# Mutating a nanobody against ribosomal protein L7

The starting design was a 118-residue nanobody directed at 50S ribosomal protein L7 from Clostridiaceae. All structures and binding effects were computational predictions, not measurements.

Target sequence: MSRFLSFLGITRKSGNAVLGYNKNEETLRTGRLHLLIVSKDAAQNTKEKFVKLAGEAGVPLIEDFTPYELGQALGMDEIAVVGIKDAKMAAKLLSIAGQGQENNK

Starting nanobody: DVQLVESGGGLVQPGGSLRLSCVASGFFVRFYNMGWVRQAPGKGLEWVSEINQVGTTSYADSVKGRFAISRDNAKNTLYLQMNRLKPEDTAVYYCARGEIRRLRGFYAGQGTQVTVSS

Co-folded model of the target and the binder:
């Protein structure tokens, strides 16, 4: 399991992960998210919705991982949308993703 | 520390081209809505262009077809290619993160001067 997905699991265990489409839409509108993760295999209308909402809220968005990969990290079968409520944990995940996931050779 | 540093401005004749750069530190540009705003002498801020978190670009009508926004994630750098420049493009150009199109709740750098003059 990648360093990103391992730390994502810690966010769930500490109560700092927001799970699923409806809860993340609600939480984004309240301004209480610091990072949004949308599966690369999510439906197009789901991706478009959350790109728009995240942009309006100033919340960074990672579009990566399959629903199965996200689910495994969080102790679930599958999940397409995950949000992070804690600013420090969100910053850590962004740092991991920027260091290990961006490879433009 | 979040920082945006613009460069590439200068004096250019009408019809000329310039490429602006914006080097970011303290965050990764690939994960944010990024863009450009400008301020002409004696005027308010004007939205110019943005690129969203999945790479979709948009432009103000006054620059559409002449300007192209892009980013290089490996260099953590945002670009604005400006072609067929006009005197009305004269302004200080700012690189920005956040709600750029609405001119609200965004973080911007110090700017770079572009002057288009005969």
């Amino acid at each position: 399991m990648s360093r990103f997905l391992s730390f994502l699991g810690i966010t769930r265990k500490s109560g700092n992960a927001v799970l699923g489409y409806n809860k993340n839409e609600e939480t984004l509108r309240t301004g209480r998210l610091h990072l949004l993760i949308v599966s690369k295999d999510a439906a197009q209308n789901t991706k478009e919705k959350f790109v728009k909402l995240a942009g309006e809220a100033g919340v960074p968005l990672i579009e990566d991982f399959t629903p199965y990969e996200l689910g495994q990290a969080l102790g679930m079968d599958e999940i397409a949308v995950v949000g992070i409520k804690d600013a420090k944990m969100a910053a850590k995940l962004l740092s991991i993703a920027g260091q290990g996931q961006e490879n433009n050779k | 520390d979040v920082q945006l540093v613009e460069s590439g401005g200068g004096l250019v004749q009408p019809g000329g081209s310039l490429r602006l750069s914006c080097v970011a530190s303290g965050f990764f540009v690939r994960f944010y809505n990024m863009g450009w705003v400008r301020q002409a002498p004696g005027k308010g801020l004007e939205w110019v262009s943005e690129i969203n978190q999945v790479g979709t670009t948009s432009y103000a009508d006054s620059v559409k077809g002449r300007f192209a926004i892009s980013r290089d994630n490996a260099k953590n750098t945002l670009y604005l290619q400006m072609n067929r420049l006009k005197p009305e493009d004269t302004a200080v150009y700012y690189c920005a993160r956040g709600e750029i199109r609405r001119l609200r709740g965004f973080y911007a750098g110090q700017g770079t001067q572009v002057t288009v003059s005969s």

Residues were numbered sequentially, not by an antibody scheme. In the binder's CDR1 loop, F31 formed a backbone-to-backbone hydrogen bond with target L61 and rested against I62, L94 and A97. Binder F28 lay on target G98, and binder Y32 on target P60. In CDR2, N52 and V54 met target V51, while Q53 leaned on target L61 and hydrogen-bonded to the V59 backbone.

## 1. F28Y

Predicted engagement of the target by the F28Y mutant waned sharply. Phenylalanine had covered G98 on a target helix. With a hydroxyl added, the binder could not be placed reliably, and the old contact did not explain why.

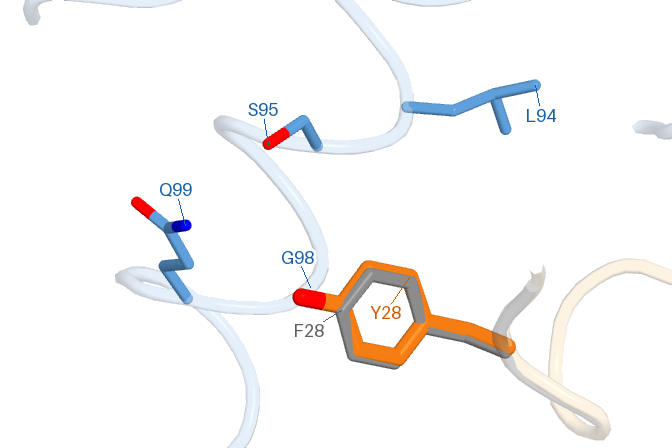
F28Y overlaid on the parent's pose near target G98 and Q99, with the old side chain gray, the new one orange and target residues blue. In every panel, a dashed line is a polar contact in that particular model; the description keeps to bonds found in a majority of the models.

## 2. F31M

For binding, F31M was predicted to be highly detrimental. No dependable pose emerged, suggesting that flexible methionine could not replace a flat ring against target I62, L94 and A97.

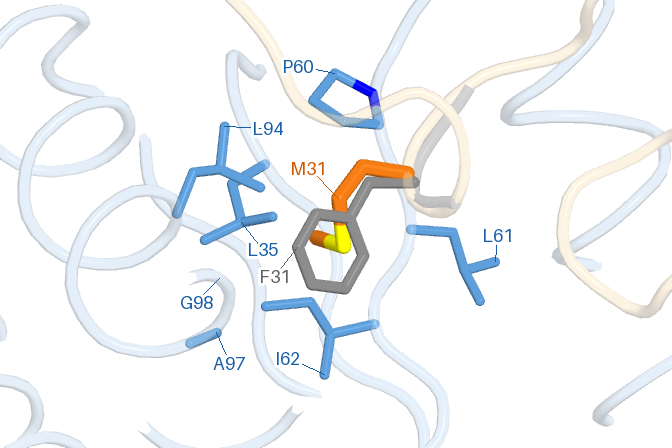
F31M overlaid on the parent's pose near target I62, L94 and A97.

## 3. R30Y

The computed effect of R30Y was strongly unfavorable. Arginine had only grazed target A97 and Q101, too little to explain why the mutant's placement became uncertain.

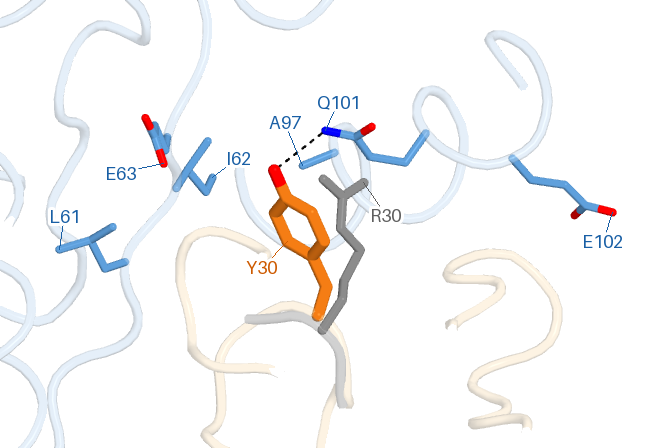
R30Y beside target A97 and Q101.

## 4. F31Y and Y32D

Modelled engagement fell steeply with F31Y and Y32D, and no clear pose remained. A hydroxyl near target I62 and L94, or a charge replacing the ring on target P60, may have suited these nonpolar surfaces poorly.

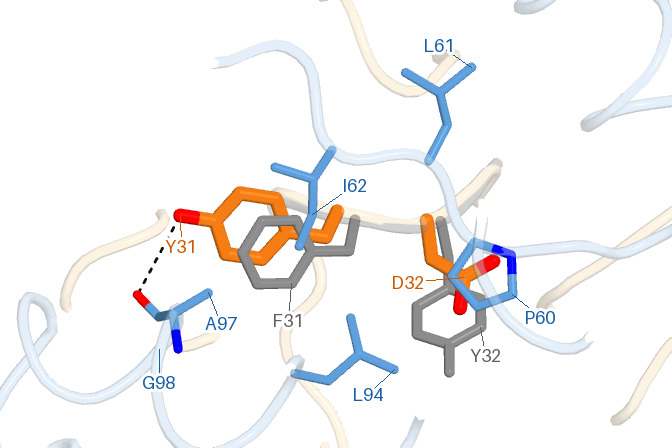
F31Y and Y32D near target P60, I62 and L94.

## 5. F28L and Y32P

Together, F28L and Y32P were very harmful to predicted binding. The rings on target G98 and P60 were both removed, and the binder found no convincing position. Proline may also have distorted CDR1.

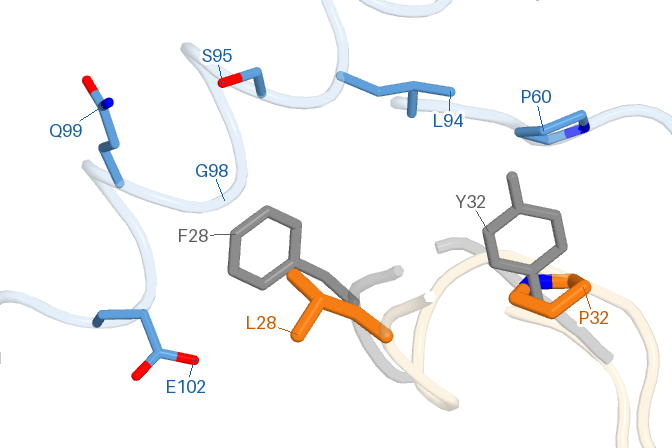
F28L and Y32P near target P60 and G98.

## 6. R30H and Q53Y

The prediction for R30H with Q53Y was decidedly unfavorable. The pair altered a light contact with target A97 and Q101 and removed the amide bonded to target V59. Without a trustworthy pose, the cause remained open.

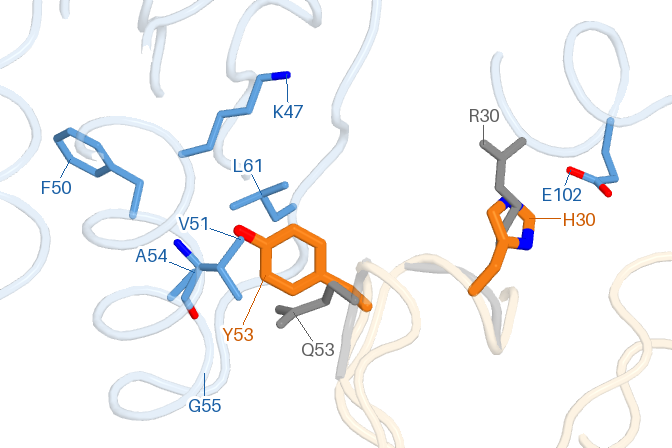
Q53Y and R30H overlaid on the parent's pose near target V51, L61 and E102.

## 7. R30L and V54Y

With R30L and V54Y, predicted engagement dropped greatly, and placement was unreliable. Tyrosine may have been too bulky where valine had met target V51, or losing the arginine near target Q101 may have mattered.

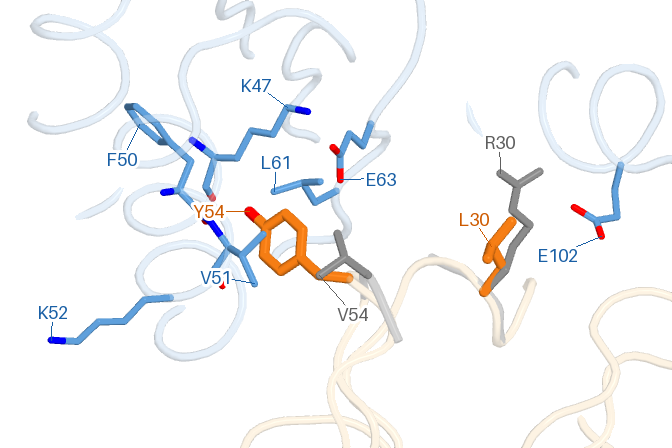
R30L and V54Y overlaid on the parent's pose near target V51, E63 and E102.

## 8. V54H

For binding, V54H was predicted to be highly beneficial. Valine had touched only target V51. Histidine kept that contact, reached K47 and E63, and hydrogen-bonded to E63, so its polar ring apparently suited this partly charged patch. Binder F31 also gained contact with target G98, and binder N33 with target G55. This mutant became the parent.

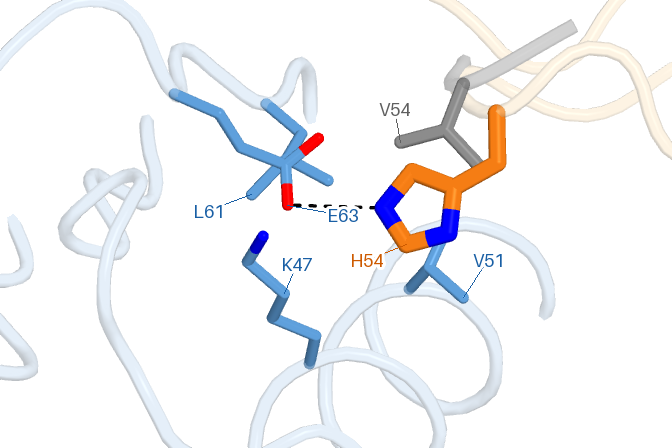
V54H among target K47, V51 and E63.

## 9. N33G and H54T

The computed effect of N33G with H54T was unfavorable. Glycine lost the contact with target G55, while threonine merely brushed target V51 and E63, probably being too short to stand in for histidine. Either loss could have contributed.

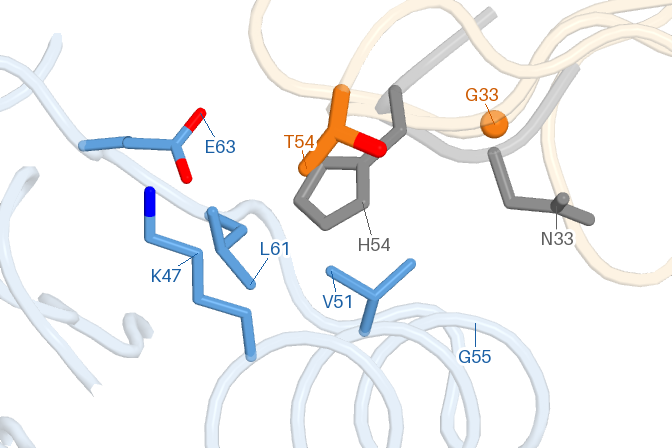
H54T and N33G near target V51, G55 and E63.

## 10. F28S and Q53Y

Predicted engagement weakened drastically with F28S and Q53Y, leaving no credible pose. Serine removed the ring from target G98 and Q99, and tyrosine may have crowded the space glutamine had filled beside target V51 and L61.

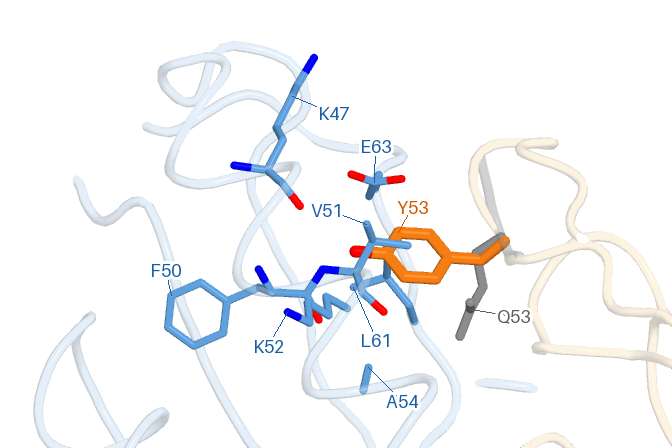
Q53Y overlaid on the parent's pose near target V51 and L61.

## 11. F31R and H54V

F31R with H54V was severely detrimental to modelled binding. Valine gave up the hydrogen bond to target E63, but it had supported a defined pose in the starting design, whereas this mutant had none. That implicated F31R, whose charge probably suited target I62 and L94 poorly.

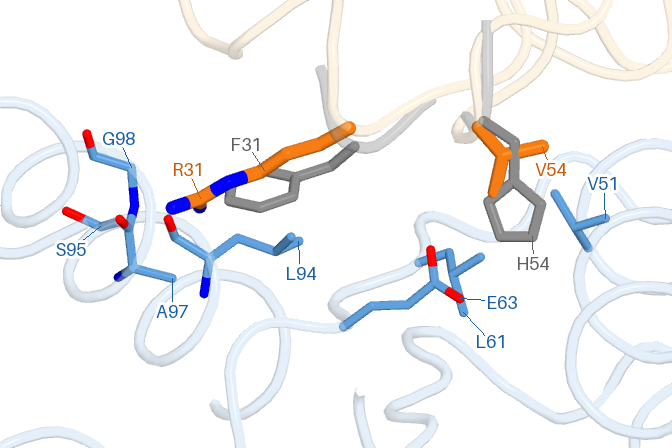
F31R and H54V overlaid on the parent's pose near target V51, E63 and L94.

## 12. F28N and N33Y

The prediction for F28N with N33Y was strongly unfavorable. Binder Y33 reached target V51 as well as G55, but binder N28 only skimmed target L94 and G98, and binder Q53 lost its bond to target V59. The added packing apparently could not offset the losses.

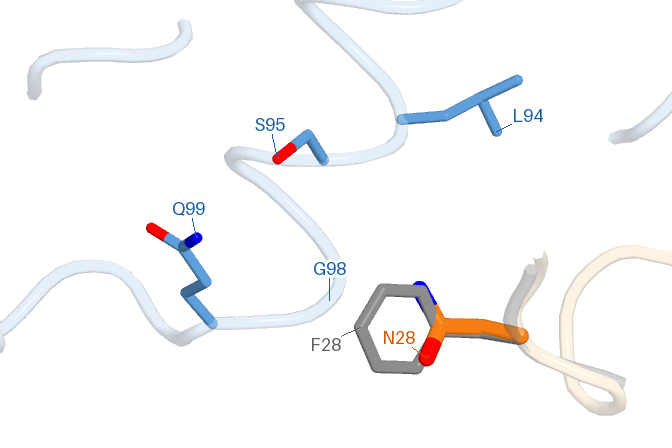
F28N beside target L94, G98 and Q99.

## 13. F28Y and Y32W

Predicted engagement intensified with F28Y and Y32W, and both joined H54 in the new parent. Binder Y28 kept target G98 but not Q99, while binder W32 stayed on target P60. The broader indole might have covered proline better, but the contacts did not explain the gain. F28Y had fared badly alone in the starting design, and Y32W was never tried separately.

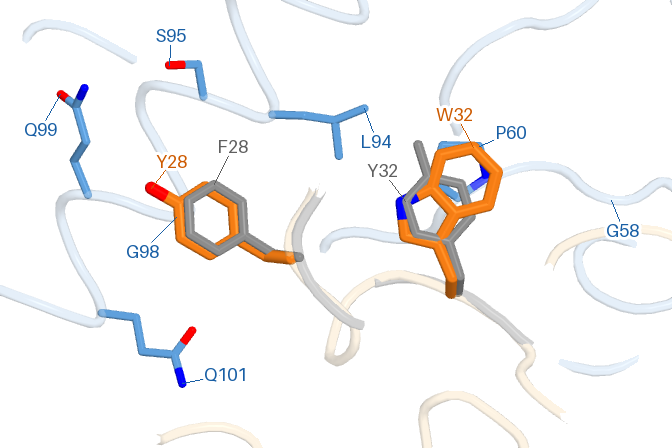
F28Y and Y32W near target P60 and G98.

## 14. W32Y and H54S

For binding, W32Y with H54S was predicted to be very damaging. Tyrosine still met target P60, and serine still hydrogen-bonded to target E63, but histidine's packing against target K47, V51 and E63 disappeared. That loss may have mattered, as may pairing binder Y28 with Y32, as in mutant 1.

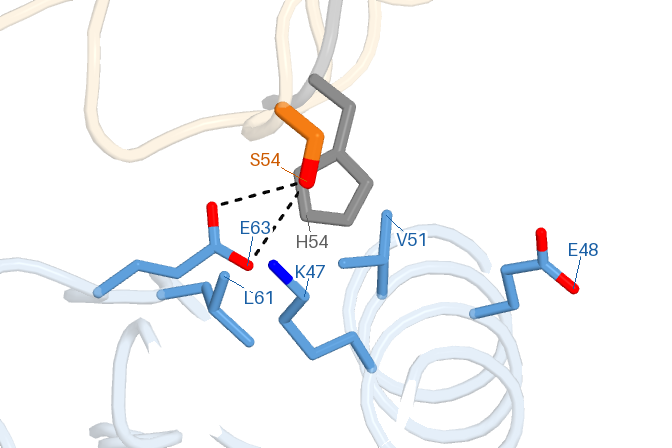
H54S near target K47, V51 and E63.

## 15. F31W

The computed effect of F31W was heavily unfavorable, and the binder could not be positioned with confidence. Tryptophan was probably too large for the niche formed by target I62, L94, A97 and G98.

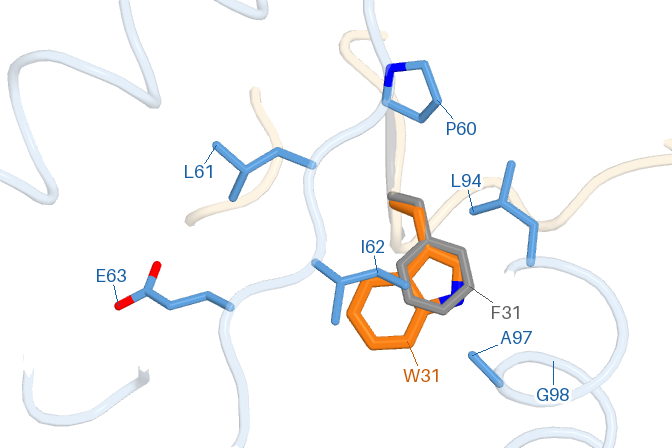
F31W near target I62, L94, A97 and G98.

## 16. N52Q and G98E

Modelled engagement declined steeply with binder mutations N52Q and G98E. Glutamine kept the contact with target V51, and glutamate in CDR3, like glycine before it, hardly reached target G55 and G58. However, binder H54 lost its packing against target K47 and E63, suggesting that one or both mutations had shifted CDR2.

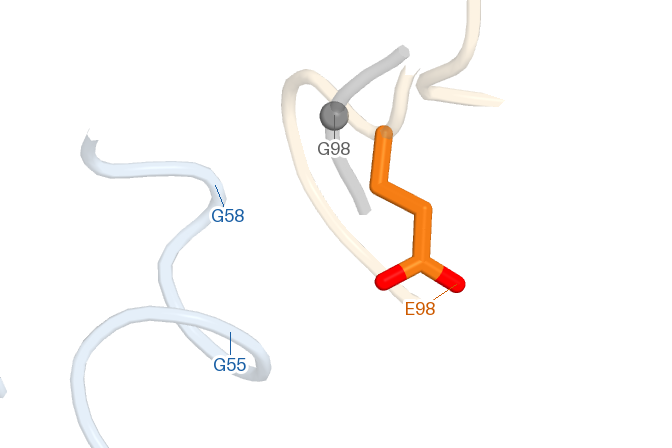
Binder G98E near target G55 and G58.

## 17. R30Y

In this parent, R30Y was highly detrimental to predicted binding. Arginine now formed a salt bridge with target D64, hydrogen-bonded to the A97 backbone and lay against Q101. Tyrosine held no lasting contact, plausibly for want of arginine's charge and flexible reach.

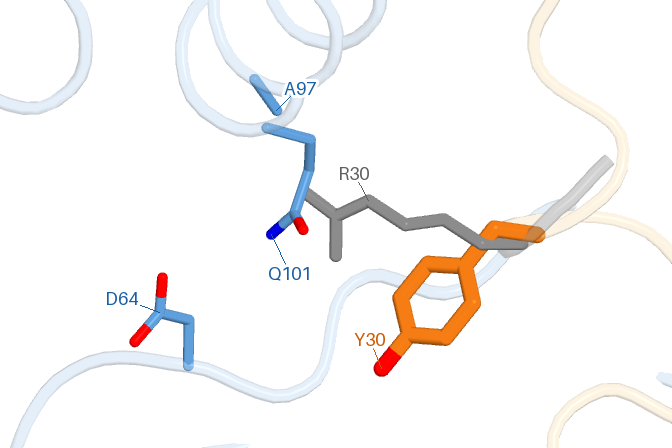
R30Y near target D64, A97 and Q101.

## The best design and what the target favored

Mutant 13 was the best overall, carrying F28Y, Y32W and V54H. Its interface was confidently modelled, and its predicted binding was far better than the starting design's.

Final nanobody: DVQLVESGGGLVQPGGSLRLSCVASGFYVRFWNMGWVRQAPGKGLEWVSEINQHGTTSYADSVKGRFAISRDNAKNTLYLQMNRLKPEDTAVYYCARGEIRRLRGFYAGQGTQVTVSS

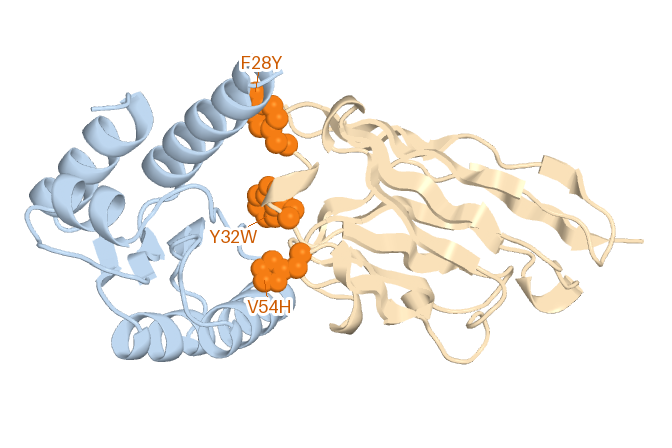
The final complex, with the target pale blue, the binder pale orange and the side chains changed from the start as orange spheres.

The predictions favored a binder that gripped the target's G58–D64 loop and the helices on either side. At the center, they preferred phenylalanine at binder position 31, its backbone paired with target L61 and its ring in the nonpolar niche. Flanking aromatics, best as the pair Y28 and W32, covered target G98 and P60.

At the charged edges, they favored binder H54, which combined packing with a hydrogen bond to target E63, and binder R30, opposite target D64. The amides of binder N33, N52 and Q53 were retained along target V51 and G55, although they were changed only in double mutants.

The predictions argued against replacing binder R30 or F31, even with another aromatic, and against valine, serine or threonine at position 54. Combinations that stripped the rings from positions 28 or 32, or put tyrosine at 53 or 54, were also disfavored.